Nanobody design against a bacterial DUF503 protein

The target is a bacterial DUF503 domain-containing protein: MLVAICQIEMLIIDSHSLKDKRSVVKSLKERIRQKFNVSIAEVAENDHHSLALLGVAIVSNNKRHLEQIFTKILTFIEQDGRVEIVRQLFELG

The starting nanobody, numbered sequentially along its chain: QVQLQESGGGLVQAGGSLRLSCAASGSSSGIRLATWYRQAPGKQREWVATMGFYGDTFYASSVEGRFTLSRDNAKNTVYLQMNSLKPEDTAVYYCNLLIGNLAYWGQGTQVTVSS

Folding the sequences together gives this model.
């Protein structure tokens, strides 16, 4: 059993308020959870006006499959014009 | 310091082809994720295509079948081959690379497709 422990730091570009930031982050998080069936949560920067840090956990038998899922998640986020990825981390647990 | 150099843009007739390049220098780390975006005047920036860590590629529906991503790891360069170009492909194209843990942006290169 392999577990990927991942982080994605995002800048929310089109934010007028903390409410706008939280709405974007909630929307992305729920869509990612449903589409990729992964464990995902906002794990830091909750009070930051324009940055959000998402934590993701992915389980598989195969390291390459874990990296492919993580790549698909990053690609899904990059398709959203409301955010930019600033930093990412992929680690095996 | 990481530097990105984009090239290959220009003016082309509809149905023609262009090959965009995005070369990274100044880093000992390889490219983890490579993405092309484009932005036409008066429009929001649009995702075009992404290449992942193992070379997996993903394309926007508007370009799938016409555009192809590739990479040359020895040159630390990503390419976007654009075939069967249409006037609606006219935009500034931007390269975005995740190198190591950080994201870097190119300066943009103009692509103009005349009818």
């Amino acid at each position: 059993m392999l577990v990927a422990i991942c982080q994605i730091e995002m800048l929310i570009i089109d934010s007028h308020s903390l409410k706008d930031k939280r709405s974007v982050v909630k929307s992305l998080k729920e869509r990612i959870r449903q589409k990729f069936n992964v464990s995902i949560a906002e794990v830091a920067e909750n009070d930051h006006h324009s940055l959000a840090l998402l934590g993701v956990a992915i389980v598989s038998n195969n390291k390459r499959h874990l990296e492919q899922i993580f790549t698909k998640i990053l690609t899904f986020i990059e398709q959203d014009g409301r955010v930019e990825i600033v930093r990412q981390l992929f680690e095996l647990g | 310091q990481v530097q990105l150099q984009e090239s290959g843009g220009g003016l082309v007739q509809a149905g023609g082809s262009l090959r965009l390049s995005c070369a990274a220098s100044g880093s000992s780390s390889g490219i983890r994720l490579a993405t092309w975006y484009r932005q036409a005047p008066g429009k929001q920036r649009e995702w075009v295509a992404t290449m992942g860590f193992y070379g997996d590629t993903f394309y926007a529906s508007s370009v799938e079948g016409r555009f192809t991503l590739s990479r040359d790891n020895a040159k630390n360069t990503v390419y976007l081959q654009m075939n069967s170009l249409k006037p609606e492909d006219t935009a500034v194209y931007y390269c975005n690379l995740l190198i190591g843990n950080l994201a870097y942006w190119g300066q943009g290169t103009q692509v103009t497709v005349s009818s």

All structures and binding effects here are computed predictions, not measurements.

F53Y/Y54F is predicted to leave the binder about as potent as its parent, the best design so far, here the starting nanobody. Both changes are in CDR2, facing a target helix. Y53 only grazes the target's E67 and T71, where F53 rested against E67, while F54 lies against the target's R64 and E67 just as Y54 did. The hydroxyl at 54 thus seems to contribute little. The parent stays.

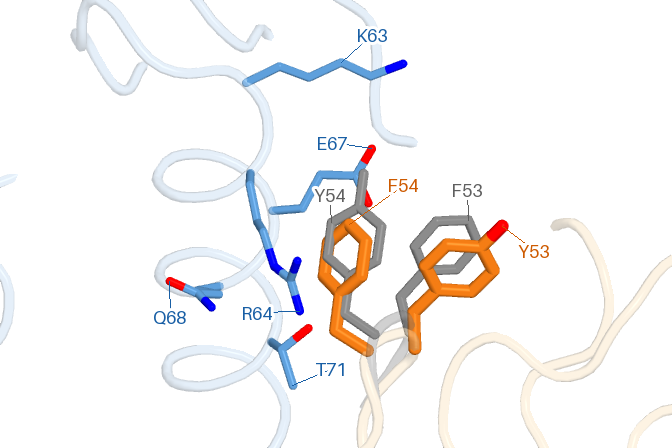
F53Y/Y54F near the target's R64, E67 and T71, with old side chains gray, new ones orange and target residues blue. Dashes in these pictures mark polar contacts in a single prediction; the text follows the consensus of the predictions, so the two can differ.

The R32P/G52L mutant is predicted to bind far less strongly than the parent, and is dropped. It cannot be placed reliably on the target. In the parent, R32 of CDR1 forms a salt bridge with the target's E67, and G52 of CDR2 sits just beside the target's T71. Proline removes the charge and restricts the backbone, while leucine adds bulk where there may be little room.

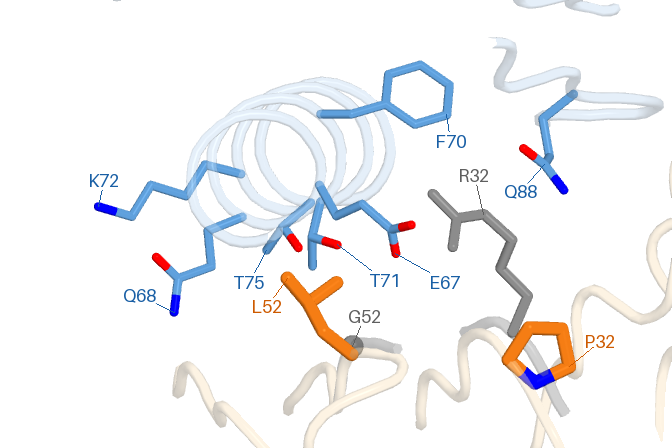
R32P/G52L laid onto the parent's pose, near the target's E67 and T71.

Y54H/G100L is expected to show weaker binding than the parent. The binder shifts, and H54 lies against the target's E84, away from R64 and E67, while its neighbor F53 trades the target's E67 for L74. In CDR3, the backbone hydrogen bond from G100 to the target's Q88 is lost, and leucine finds no lasting partner. Both loops seem to lose their footing, so the parent is retained.

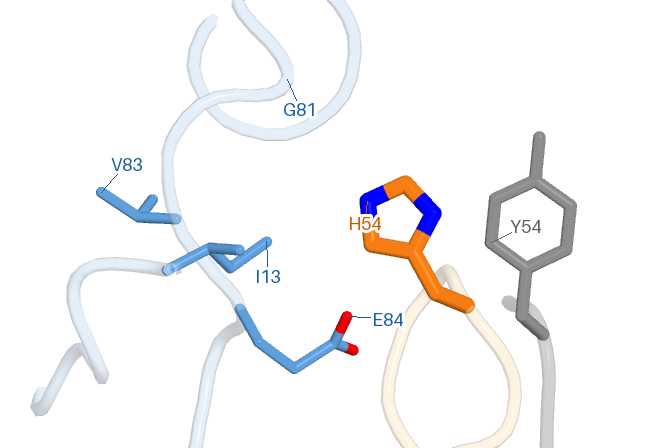
Y54H near the target's I13 and E84, with the parent laid onto the new pose.

With Y54D/L102E in place, predicted binding rises sharply. Where tyrosine simply lay against the helix, D54 forms a salt bridge with the target's R64 and a hydrogen bond to Q68, a natural use of a carboxylate. In CDR3, L102 leaned on the target's R87, whereas E102 only brushes Q88 and L89.

The pose also shifts, and CDR3 slides along the target's strand: the backbone of binder N101 now pairs with F90 instead of Q88, and that of A103 with Q88 instead of V86. Binder R32 and F53 reach the target's F90, and framework Q44 meets its I13. The gain may owe as much to this rearrangement as to either side chain. This mutant becomes the parent.

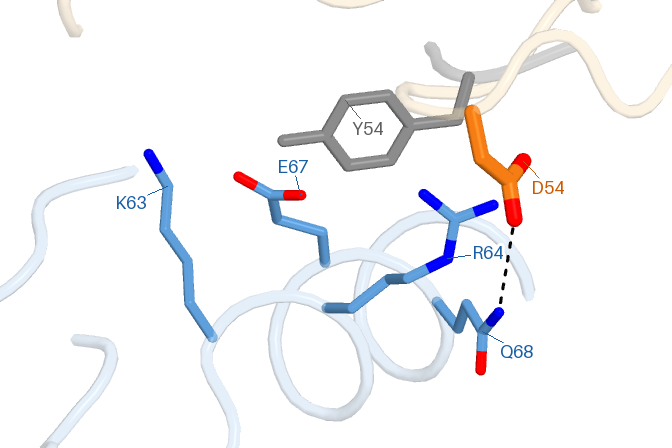
Y54D beside the target's R64, E67 and Q68.

The binder with R32Y/E102D is expected to bind less avidly than the new parent, which is kept. R32 rests against the target's F90, as arginine often does with aromatic rings, but Y32 makes no stable contact. Binder N101 also stops leaning on F90. D102 skims the target's Q88 and L89 just as E102 did, so poorer coverage of F90 is the more likely cause.

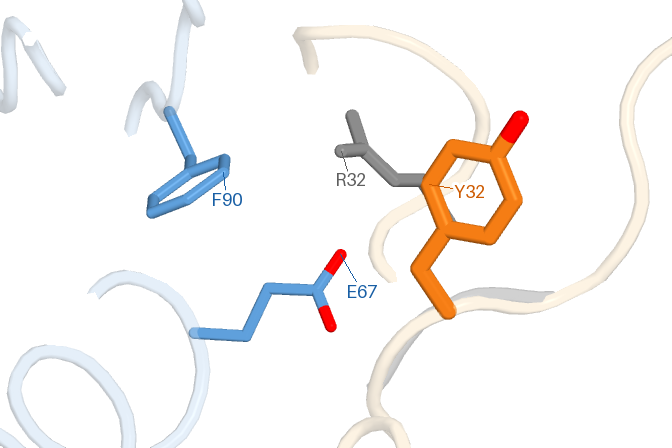
R32Y near the target's E67 and F90.

D54Y/G100A is predicted to render the binder far less potent than the parent. The restored tyrosine returns to the target's R64 and E67, giving up the salt bridge and the hydrogen bond to Q68. A100 loses glycine's faint contact with the target's F90, and binder T50, N96 and N101 lose contacts with T75, Q88 and F90 respectively. The damage spans helix and strand, and either change could be responsible. Neither is kept.

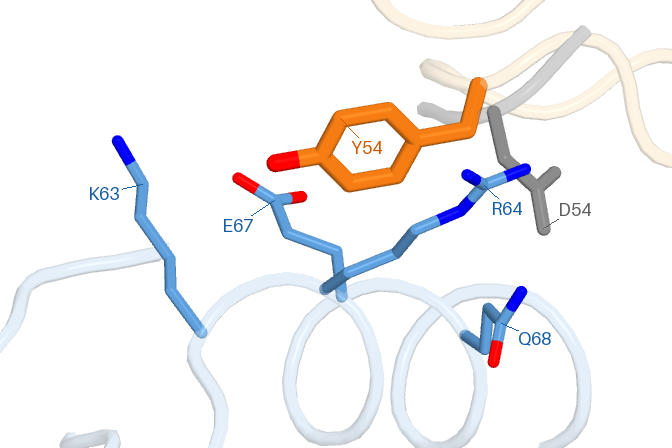
D54Y beside the target's R64, E67 and Q68.

The L98K/N101G mutant binds far less strongly than the parent in the prediction, and is set aside. L98 in CDR3 lay at the fringe of the target's F70 and F90, whereas K98 forms a salt bridge with E78 and lies along I85 and Q88. The backbone at binder position 101 slips from the target's F90 back to Q88, and binder R32, L33 and Q44 lose contacts as the pose moves. A new salt bridge apparently does not make up for the lost arrangement.

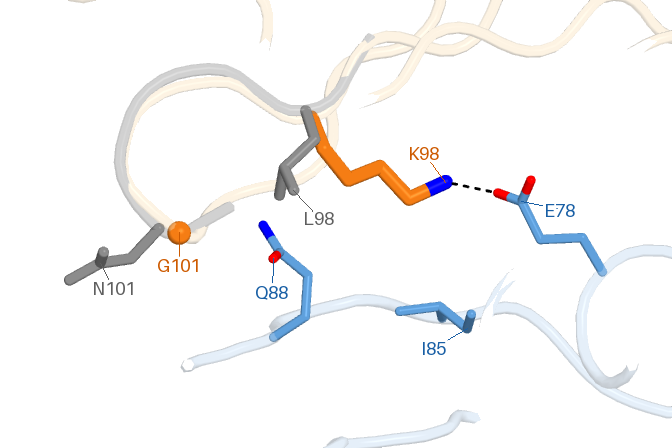
L98K/N101G near the target's E78, I85 and Q88, with the parent laid onto the new pose.

F53L/A103P is predicted to show much weaker binding than the parent, and is not kept. No dependable pose emerges. The ring of binder F53 touches the target's E67, F70 and F90, linking helix to strand, and leucine may be too small to do so. A103 pairs its backbone with the target's Q88, and proline, lacking an amide hydrogen, is poorly suited to strand pairing.

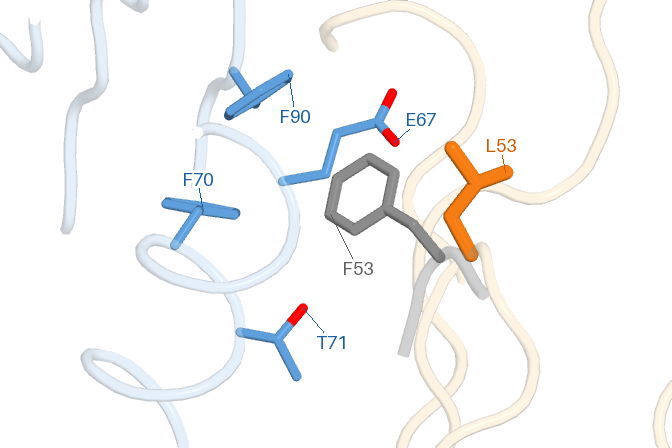
F53L laid onto the parent's pose, among the target's E67, F70 and F90.

With G52L/D54H in place, predicted binding falls steeply, and the parent stands. The model cannot settle on a complex. Histidine removes the negative charge that met the target's R64, and leucine again replaces the glycine next to the target's T71. Both mutants carrying G52L fare badly, which is consistent with crowding, although each has a second change.

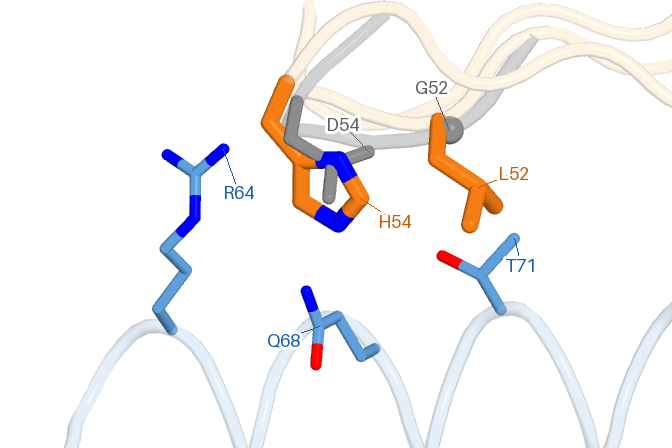
G52L/D54H laid onto the parent's pose, near the target's R64, Q68 and T71.

The binder with T50D/D54E is expected to bind far less avidly than the parent, and is discarded. Its position on the target is uncertain. T50 in CDR2 sits against the target's T75, so aspartate would bring a charge into a snug, uncharged contact. E54 keeps the charge of D54 with a longer reach, which looks like the milder change, but the two are not separated.

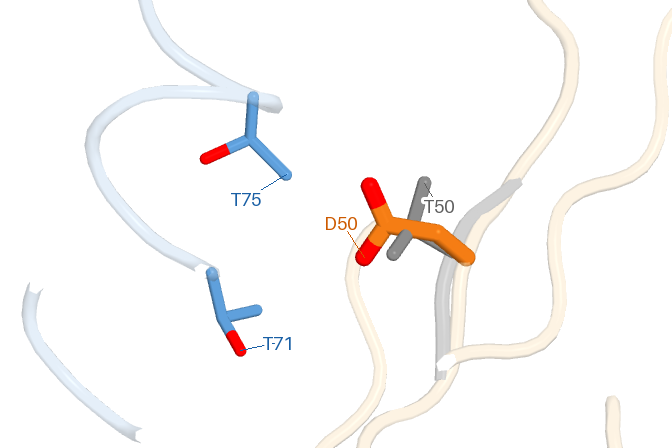
T50D laid onto the parent's pose, beside the target's T71 and T75.

D54Q/A103S is predicted to render the binder more potent than the parent. Q54 still lies against the target's R64, but exchanges the salt bridge and the bond to Q68 for a hydrogen bond to E67. Its amide can donate to a carboxylate, which aspartate normally cannot. S103 keeps alanine's backbone pairing with the target's Q88 and adds a hydrogen bond to that residue's backbone. Either change could explain the gain, and a negative charge at 54 is evidently not essential. This mutant is the new parent.

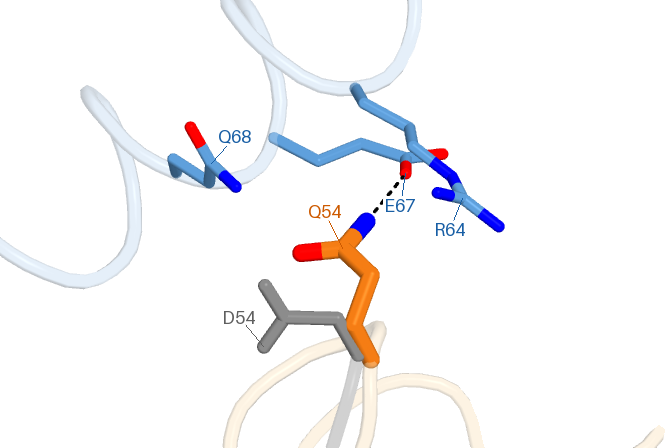
D54Q beside the target's R64, E67 and Q68.

The F53Y/S103R mutant is predicted to bind far less strongly than this parent, and is dropped. It yields no trustworthy pose. Arginine is much larger than the serine fitted against the target's Q88, and tyrosine brings a hydroxyl toward the target's F70 and F90. F53Y was tolerated alongside Y54F, but that was before the ring had moved against these phenylalanines.

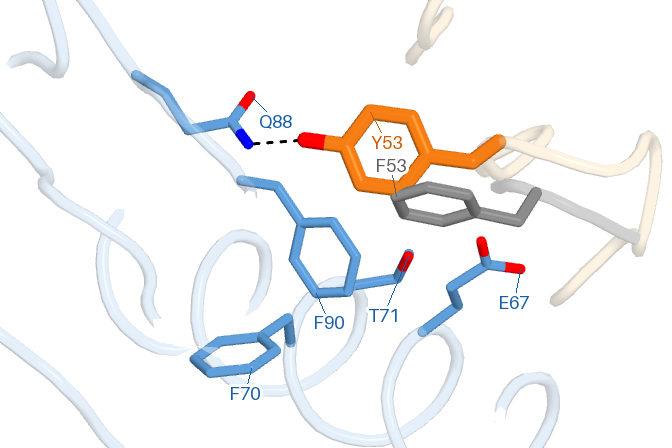
F53Y among the target's E67, F70 and F90.

T50D/G100A is expected to show much weaker binding than the parent, which remains. The binder's placement is unresolved. Aspartate again replaces the threonine against the target's T75, and alanine replaces a glycine that only skims F90 but may let CDR3 bend. Each change has appeared in another poor mutant, so both are suspect, though neither is tested alone.

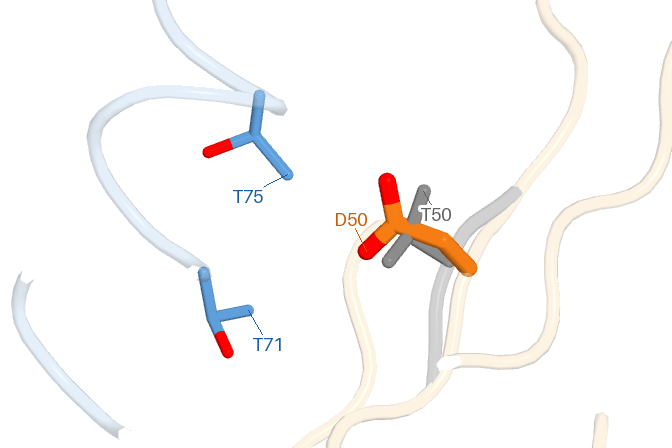
T50D laid onto the parent's pose, near the target's T71 and T75.

With Q54K/N101Y in place, predicted binding falls a long way, and neither change is kept. The binder docks differently. K54 leaves the target's R64 and E67 for I13 and E84, while Y101 abandons the strand residues F90 and E91 for T75 on the helix. Lysine may be repelled by R64, or tyrosine may not fit at the strand's edge.

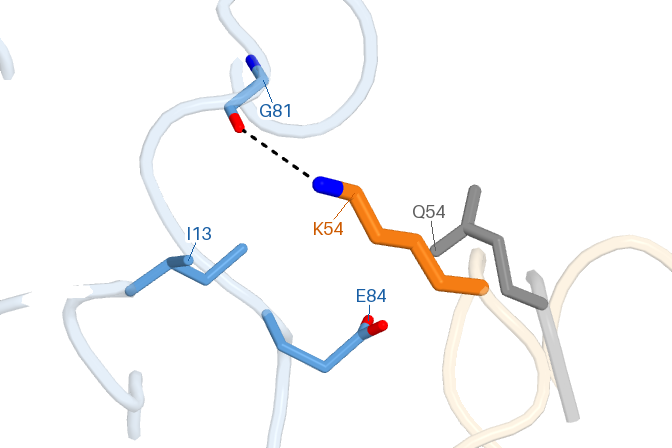
Q54K near the target's I13 and E84, with the parent laid onto the new pose.

The binder with F53I/N101T is expected to bind far less avidly than the parent, and is set aside. No convincing complex is found. Isoleucine lacks the flat ring that meets the target's F70 and F90. Threonine, branched close to the backbone, may disturb the shape that lets N101 pair with F90 and lie against the target's E91.

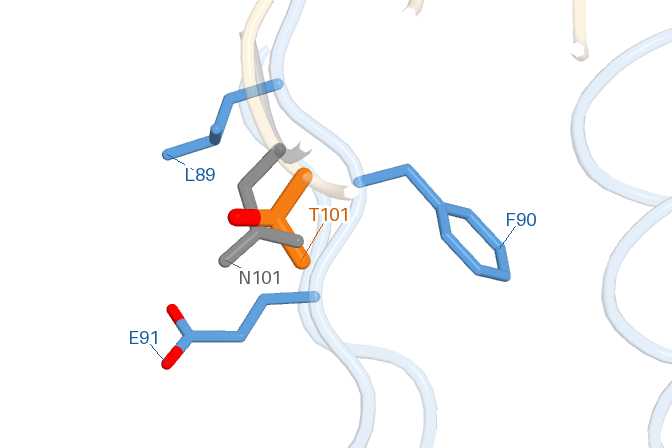
N101T beside the target's L89, F90 and E91.

F53Y/N101W is predicted to render the binder much less potent than the parent, which stays. Again the pose cannot be pinned down. Tryptophan puts a large ring where a compact asparagine met the target's F90 and E91, and Y53 adds its hydroxyl near the same F90. Crowding there is plausible, but without a reliable structure it is only a guess.

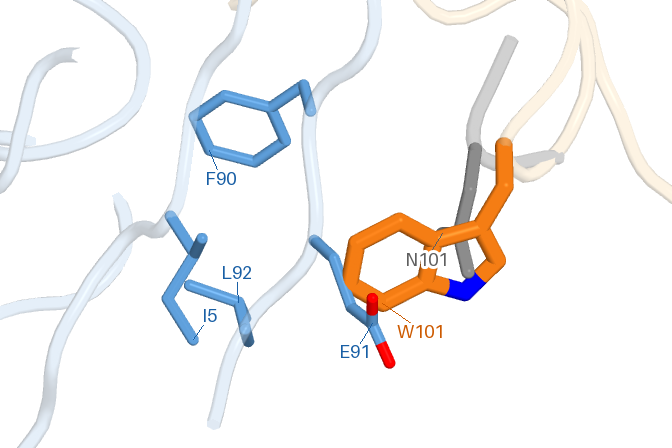
N101W laid onto the parent's pose, near the target's F90 and E91.

The L33H/N101S mutant binds far less strongly than the parent in the prediction, and is dropped. L33 in CDR1 rests on the target's T71 and L74, whereas H33 gains a hydrogen bond to T71 but loses L74. S101 keeps the backbone pairing with the target's F90 and the contact with E91, yet no longer nestles against F90. Binder T50 also leaves the target's T75. Lost close contacts seem to outweigh the added bond.

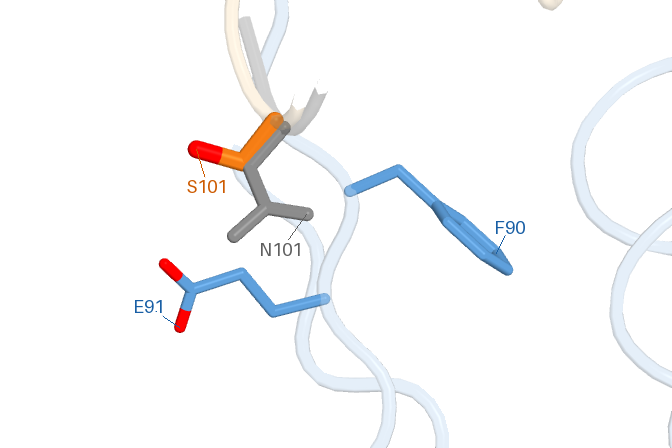
N101S beside the target's F90 and E91.

The best design overall carries Y54Q/L102E/A103S relative to the start, and is predicted to bind far more strongly, with a confidently modelled interface: QVQLQESGGGLVQAGGSLRLSCAASGSSSGIRLATWYRQAPGKQREWVATMGFQGDTFYASSVEGRFTLSRDNAKNTVYLQMNSLKPEDTAVYYCNLLIGNESYWGQGTQVTVSS

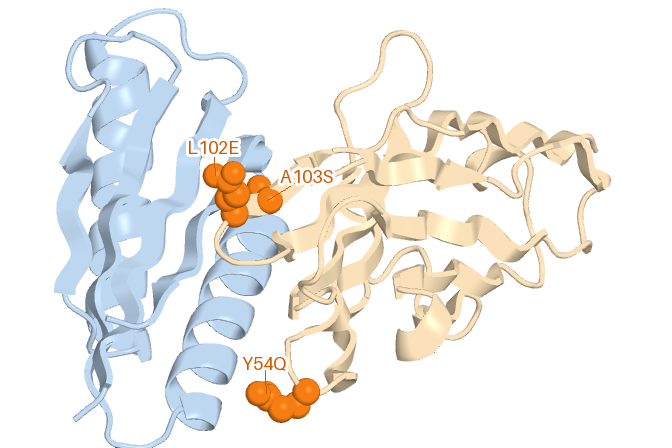
The final complex, with the target pale blue, the binder pale orange and side chains that differ from the start as orange spheres.

The predictions favor a binder that holds the target's helix and neighboring strand together, although paired changes make each position's preference an inference. On the helix, they favor a polar residue at binder position 54, glutamine or aspartate, that lies against the target's R64 and hydrogen-bonds to E67 or Q68. Binder L33 and T50 supply uncharged contacts with the target's T71, L74 and T75, and framework Y37 and W47 cover its E78.

On the strand, they favor CDR3 backbone pairing, with asparagine at 101 opposite the target's F90 and a small residue, serine in the best design, at 103 opposite Q88. Glutamate at 102 accompanies this arrangement. The target's F90 is best surrounded by binder R32, F53 and N101, with the phenylalanine also reaching F70.

The predictions disfavor mutants that enlarge binder G52 or G100, put a charge at 50 or 98, place histidine or lysine at 54 or proline or arginine at 103, or trade close contact with the target's F90 and L74 for an extra polar bond.